Side-chain replacements in a nanobody designed against a cyclic nucleotide-binding domain-containing protein

The target was a cyclic nucleotide-binding domain-containing protein from Roseicyclus sp., represented by this sequence: MRKDDILGLNLDHYPRQSFGAGDVVLSDGSETDRMLVVIDGRLGIDRVSKPLGPGDIVKSIEFFGASHYAGEVRGRGPGQVAVLPRGAVRACLDAQGAMTWNLACALAIEAIAASKEHA

The starting binder was a nanobody, numbered sequentially rather than by an antibody scheme: QVQLQESGGGLVQPGGSLRLSCAASGSITNIEAMGWYRQTPGNQRELVATILVGILPLYADSLKGRFTISRENAENTVYLQMNSLKPEDTAIYYCKYIIPGPNDGLVGYWGQGTQVTVSS

This is the structural model for those sequences.
Amino acid sequence: MRKDDILGLNLDHYPRQSFGAGDVVLSDGSETDRMLVVIDGRLGIDRVSKPLGPGDIVKSIEFFGASHYAGEVRGRGPGQVAVLPRGAVRACLDAQGAMTWNLACALAIEAIAASKEHA
Amino acid sequence: QVQLQESGGGLVQPGGSLRLSCAASGSITNIEAMGWYRQTPGNQRELVATILVGILPLYADSLKGRFTISRENAENTVYLQMNSLKPEDTAIYYCKYIIPGPNDGLVGYWGQGTQVTVSS
């Protein structure tokens, strides 16, 4: 079951990136210029966290709250992600409300601060 | 005036689970965000998880995979499912709603808090 209603976007309208086991899907330090959403397969974010699966957004905290992604993400087998440009995500949130984008960013920044205090 | 009430806290053994809920009452037309924070004595409240209503959840990285935030569509109730609980999760858990205010501003409301204790 696809998450066609995530952000209110039809994910079929966006490019897909295929991956296999061990493939780097997201590089440490890459820009947060796009959001990745798992369509199929599993992604590993670290050894202790549950792998990401269909419908999950890759590192949404960094996407909204930082200029660059922290950490590497690799495939745990074959799969695909949808690649949503940052501008498209912003346009979707702007349609939800005048402050929605800014709120998402502010909350993500707060979440990053909380993670650093416990890391 | 918006009033928030948490429930579902309590004493649980390590490895156990709890489900917190937060219900809002009062005159609410729109809710922009719903979230959970926690606080230990002598420390500031820290974000655990939040939802942009109708959009997506956000989590503190260290808690992803153990805690899940959710709401029912069109309900003014938010839930926090906490699994694989550890003694360090012991805290007072507060809900917070963010609601539109005057002049396109935002206003935050806090609940009263519910104690979660993870101990043998």

All structures and effects on binding reported here were predicted by computation, not measured.

The predicted effect of p.Leu52Ile was to weaken binding. In the starting design, Leu52 of the binder's CDR2 lay against Leu103 and Ala104 on a target helix, whereas the mutant could not be placed on the target with confidence. Isoleucine is also hydrophobic but branches closer to the backbone, so the difficulty was probably one of shape in this version of the loop.

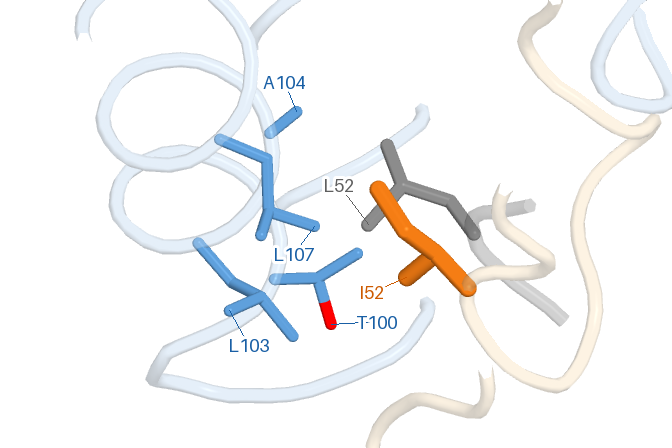
The p.Leu52Ile replacement, with the old side chain in gray, the new one in orange, and target Thr100, Leu103, Ala104 and Leu107 in blue. Dashes in these pictures mark polar contacts in a single prediction; the description keeps to bonds found in a majority of the models.

Relative to the starting design, p.Glu32Gly was predicted to be detrimental to binding. Glu32 in CDR1 had only grazed target Thr100 and Leu103, yet the mutant gave no reliable complex. Such marginal contacts explained little, although glycine may have made the loop more flexible.

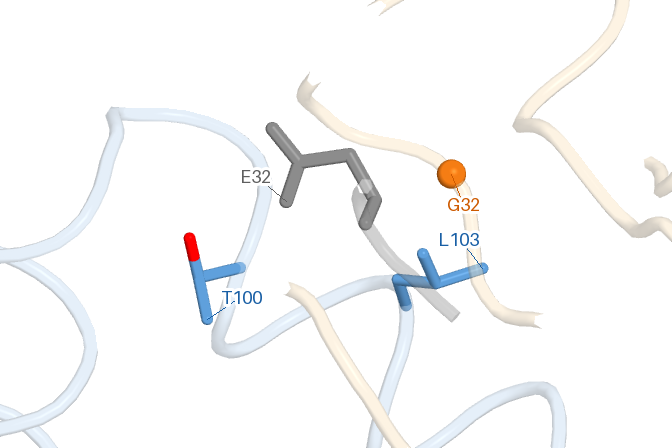
The p.Glu32Gly replacement beside target Thr100 and Leu103.

The p.Ala33Asp change hurt predicted binding severely. The small Ala33 of CDR1 had sat just within reach of target Leu103 and Leu107, and with aspartate the binding mode became uncertain. A carboxylate beside two leucines would probably lose water without gaining a polar partner.

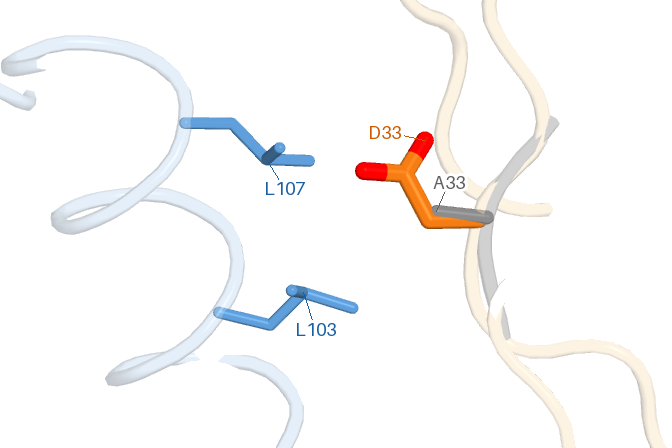
The p.Ala33Asp mutant laid onto the earlier design's pose, with target Leu103 and Leu107.

For p.Leu52Ile + p.Tyr59Phe, predicted binding was down. The binder shifted, and Ile52 contacted target Ala104 and Leu107 instead of Leu103 and Ala104. Also in CDR2, Phe59 met target Ile61, Phe64, Leu107 and Ala108, whereas tyrosine had only brushed Ile61 and Ala111. Binder Leu58 gained a backbone hydrogen bond to target Ser60, while binder Leu56 exchanged target Phe64 for Ile6. The contacts did not readily explain the decline, and the starting design was retained.

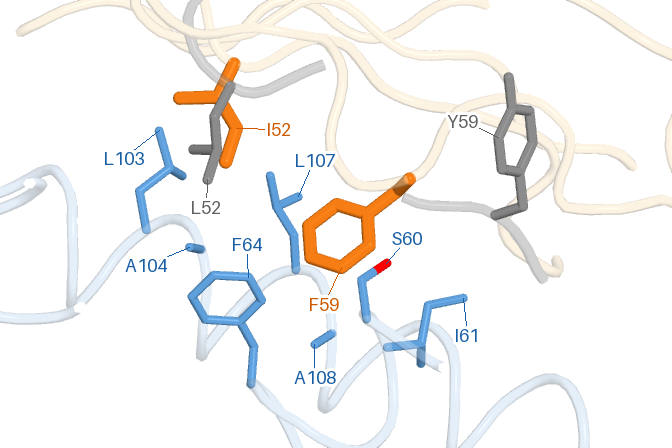
The p.Leu52Ile + p.Tyr59Phe replacements among target Ile61, Phe64, Leu103, Ala104, Leu107 and Ala108.

With p.Glu32Leu + p.Leu52Phe + p.Asp104Asn + p.Leu106Met, the modelled affinity fell sharply. No dependable complex emerged. Phenylalanine may have been too bulky where binder Leu52 had met the target helix, and methionine may have disturbed the fit of CDR3 Leu106 against target Met99 and Leu103, but none of the four replacements could be singled out.

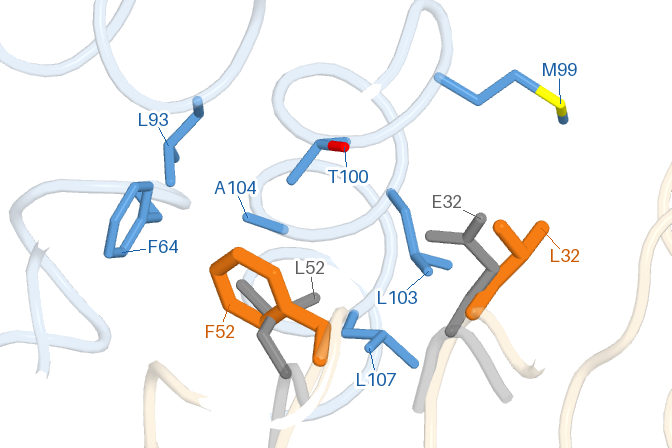
The p.Glu32Leu + p.Leu52Phe replacements near target Phe64, Leu93, Thr100, Leu103 and Ala104.

What p.Leu58Gln did to predicted binding was to weaken it greatly. Leu58 in CDR2 had rested on target Ser60, Ile61 and Phe64, and the mutant lacked a well-defined position on the target. Glutamine is of broadly similar size but ends in a polar amide, which suggested that this largely nonpolar patch needed a hydrophobic partner.

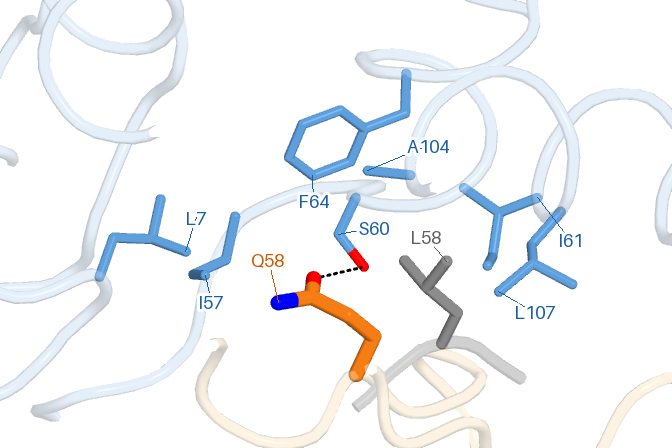
The p.Leu58Gln replacement with target Ser60, Ile61, Phe64 and their neighbours.

The combination p.Ala33Arg + p.Thr50Asn + p.Leu56Arg + p.Leu58Val was predicted to be highly detrimental relative to the starting design. In CDR2, Thr50 had contacted target Leu107, and Leu56 had contacted target Leu7, Ile57 and Phe64. The mutant could not be positioned reliably. Two charges and an amide facing hydrophobic surfaces, together with a shorter side chain at binder position 58, offered several plausible but inseparable causes.

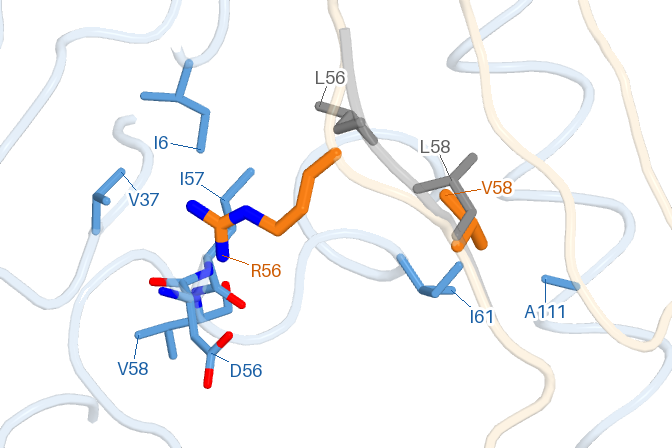
The p.Leu56Arg + p.Leu58Val replacements laid onto the earlier design's pose, near target Ile6, Asp56, Ile57 and Ile61.

The p.Leu52Ile + p.Pro57Thr + p.Asp104Asn + p.Gly105Ser change helped predicted binding, and all four replacements were carried forward in the best design so far. The binder shifted, setting Ile52 against target Ala104 and Leu107. Its framework Lys64 formed a salt bridge with target Asp56 and its Ile98 reached target Leu107, although its Tyr37 lost packing against target Glu110. Binder Thr57 and Ser105 made no lasting contact, and Asn104, like the aspartate before it, only skimmed target Met99. Since p.Leu52Ile alone had been unfavourable, the gain depended on its companions, perhaps because removing the proline let CDR2 settle differently.

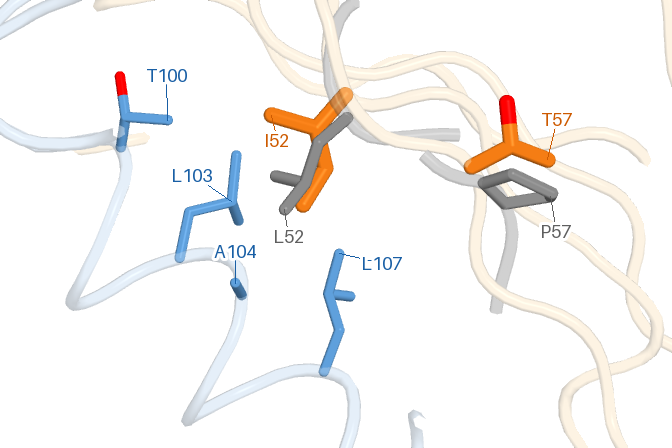
The p.Leu52Ile + p.Pro57Thr replacements with target Thr100, Leu103, Ala104 and Leu107.

For p.Ile99Ser, computed binding was flat, and the replacement was not kept. Neither side chain at this CDR3 position engaged the target consistently, which probably explained the tolerance. Elsewhere, binder Val53 gained contact with target Thr100, while binder Ile98 lost target Leu107.

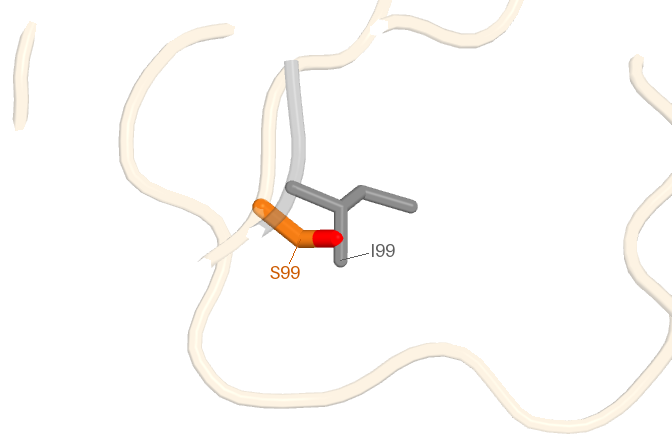
The p.Ile99Ser replacement, with no target residue close enough to be drawn.

With p.Ala33Lys, the expected affinity fell steeply. Alanine's light contact with target Leu103 and Leu107 gave way to an uncertain complex. Both charges had now been strongly unfavourable at binder position 33, pointing to limited room or nonpolar surroundings rather than to the sign of the charge.

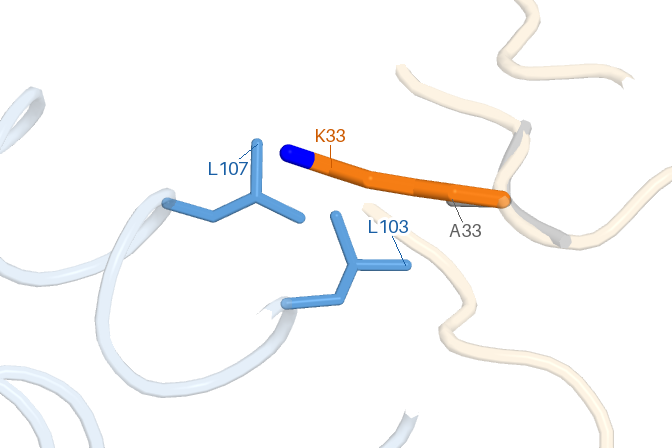
The p.Ala33Lys mutant laid onto the earlier design's pose, with target Leu103 and Leu107.

The modelled effect of p.Ile98Leu was to weaken binding. Ile98 in CDR3 had fitted against target Leu103 and Leu107, which leucine scarcely reached. Binder Leu106 also lost target Met99, although binder Ile55 gained target Thr100. Moving the branch point of the side chain apparently loosened CDR3 on this helix.

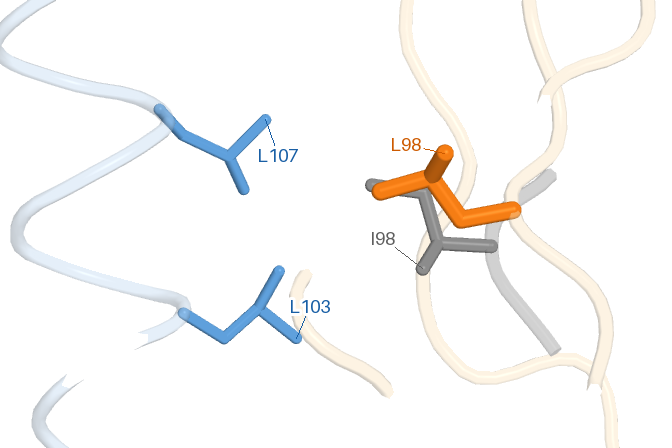
The p.Ile98Leu replacement beside target Leu103 and Leu107.

Relative to the best design so far, p.Ile52Leu + p.Thr57Pro was predicted to be detrimental to binding. Restoring the original CDR2 residues shifted the binder again. Leu52 contacted target Leu103, Ala104 and Leu107, and several starting contacts returned, but binder Lys64 lost its salt bridge to target Asp56 and binder Ile98 lost target Leu107. This tied at least part of the earlier gain to the CDR2 pair, probably through the orientation it gave the binder.

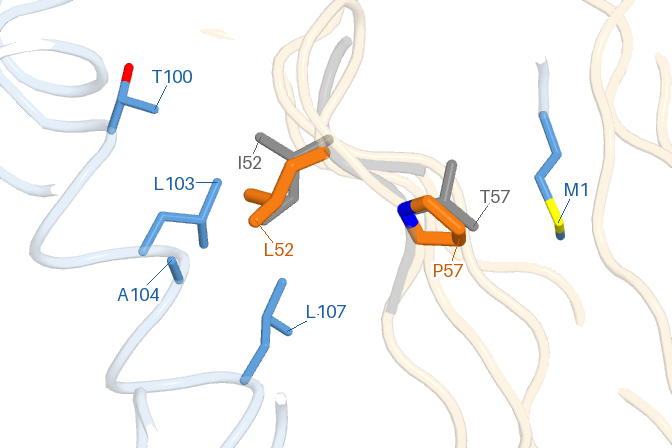
The p.Ile52Leu + p.Thr57Pro replacements with target Thr100, Leu103, Ala104 and Leu107.

The p.Leu58Ile + p.Leu106Tyr change hurt computed binding badly. Binder Ile58 kept contact with target Ile61 but lost Phe64. Binder Tyr106 preserved the contacts with target Met99 and Leu103 and added a hydrogen bond to the Met99 backbone. The loss of Phe64 was a plausible cause, given the earlier sensitivity of position 58, but a penalty from the larger tyrosine could not be excluded.

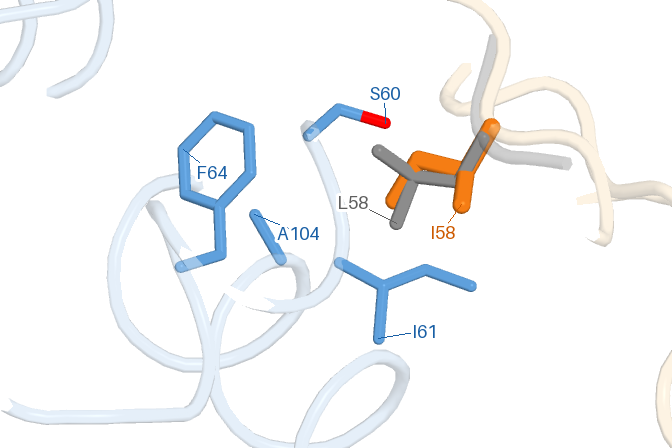
The p.Leu58Ile replacement with target Ser60, Ile61, Phe64 and Ala104.

For p.Leu56Glu, predicted binding was far down. In the best design so far, Leu56 of CDR2 nestled among target Leu7, Phe64 and Leu93, and with glutamate no trustworthy arrangement was found. Burying a charge in this hydrophobic cluster was probably too costly.

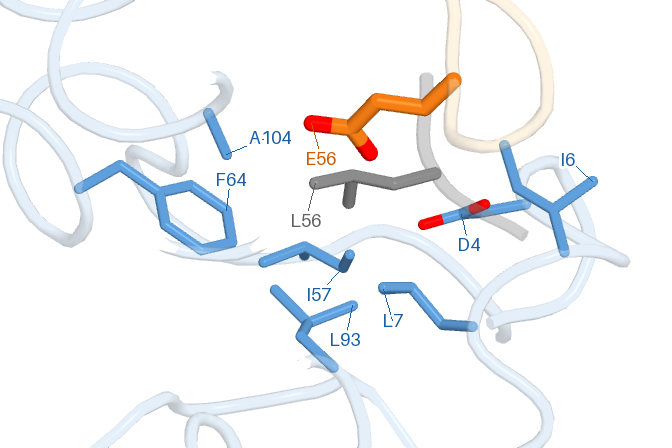
The p.Leu56Glu replacement among target Leu7, Ile57, Phe64, Leu93 and their neighbours.

With p.Lys96Asn + p.Ile98Tyr, the modelled affinity stayed about where it was, and the pair was not adopted. In CDR3, Asn96 gave up the lysine's faint contact with target Glu110, while Tyr98 maintained packing against target Leu103 and Leu107. Binder Glu32 and Val53 gained contacts with target Thr100, and binder Ile52 lost target Leu107. Position 98 thus seemed to accept an aromatic ring, at least alongside Asn96.

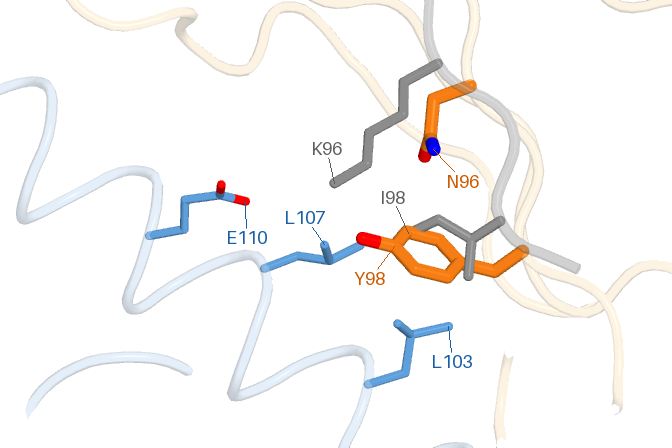
The p.Lys96Asn + p.Ile98Tyr replacements beside target Leu103, Leu107 and Glu110.

What p.Leu58Ala + p.Tyr59Met + p.Ile98Arg + p.Ser105Thr did to predicted binding was to weaken it greatly. The mutant had no convincing placement. Alanine removed most of the side chain that had met target Ile61 and Phe64, and arginine brought charge to the position facing target Leu103 and Leu107. Either seemed a likelier cause than the replacements at binder positions 59 and 105, which had made little or no contact, but none was isolated.

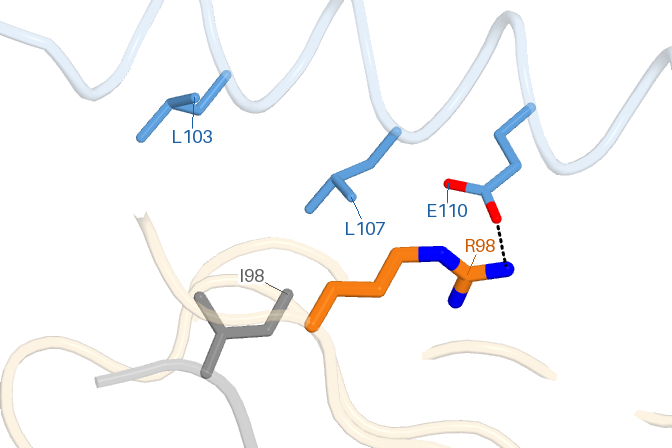
The p.Ile98Arg replacement with target Leu103, Leu107 and Glu110.

The p.Gly54Ser + p.Pro100Leu change helped modelled binding, and both replacements entered the best design so far. Pro100 in CDR3 had made no stable contact, whereas Leu100 lay against target Met99, as binder Asn104 now did too. Position 54 in CDR2 had no steady partner before or after. Hydrophobic packing around the methionine was the more visible explanation, although either replacement could have altered loop conformation.

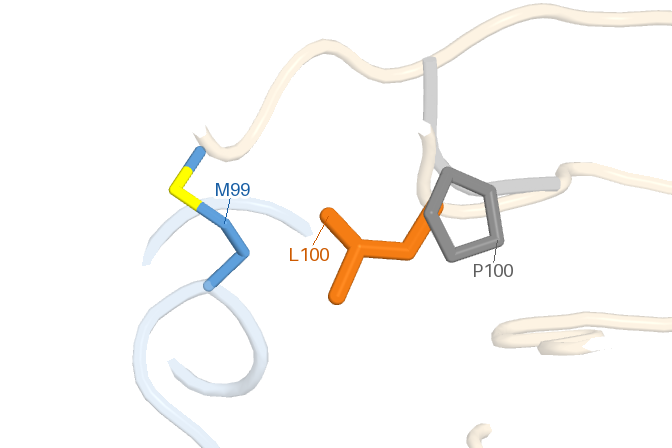
The p.Pro100Leu replacement beside target Met99.

Relative to the best design so far, p.Tyr59Phe was predicted to be beneficial for binding, and it was kept. Binder Tyr59 had only brushed target Ser60 and Ile61, whereas Phe59 formed a backbone hydrogen bond to Ser60. Binder Leu58 exchanged target Ile61 for Ser60 and Ala108, and framework Tyr37 and Gln44 lost their interactions with target Glu110 and Glu117, respectively. Removing the hydroxyl may have let the CDR2 backbone sit more favourably. The same replacement had earlier been part of an unfavourable pair with p.Leu52Ile, showing how a combined mutant can be a poor guide to one replacement in another background.

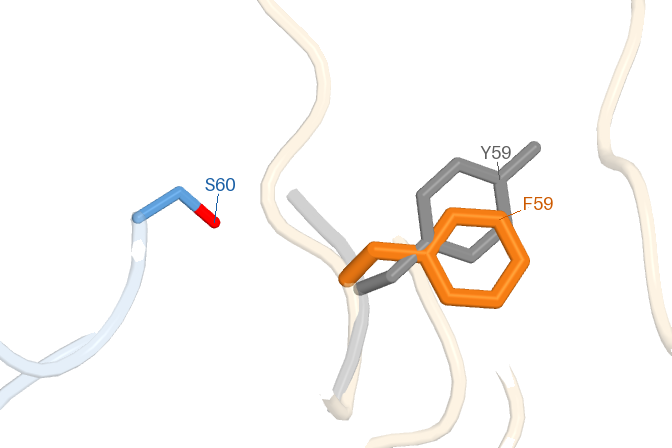
The p.Tyr59Phe replacement beside target Ser60.

The best design overall carried p.Leu52Ile + p.Gly54Ser + p.Pro57Thr + p.Tyr59Phe + p.Pro100Leu + p.Asp104Asn + p.Gly105Ser. It had a confidently modelled interface and was predicted to bind far better than the starting design. Its sequence was: QVQLQESGGGLVQPGGSLRLSCAASGSITNIEAMGWYRQTPGNQRELVATIIVSILTLFADSLKGRFTISRENAENTVYLQMNSLKPEDTAIYYCKYIILGPNNSLVGYWGQGTQVTVSS

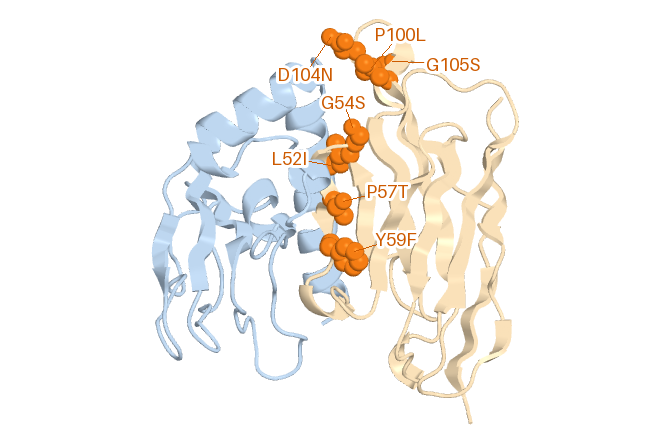
The whole final complex, with the target in pale blue, the binder in pale orange, and side chains differing from the start as orange spheres.

Taken together, the predictions favoured a binder that covered the target's hydrophobic helices with closely fitting nonpolar side chains. In CDR2, Ile55 and Leu56 covered the patch formed by target Leu7, Phe64 and Leu93, Leu58 also met Phe64, and Ile52, favoured in the company of Thr57, met target Ala104 and Leu107. In CDR3, Ile98 lay against target Leu103 and Leu107, while Leu100 and Leu106 gathered around target Met99. Polar support came from the salt bridge between binder Lys64 and target Asp56 and the backbone hydrogen bond from binder Phe59 to target Ser60.

The predictions disfavoured charge in place of binder Ala33 or Leu56, a polar residue in place of Leu58, and glycine at position 32. Hydrophobicity alone was insufficient, since leucine was a poorer fit than isoleucine at position 98, and every mutant that replaced Leu58 fared far worse. They favoured preserving the shape of these central side chains and varying the loop positions around them.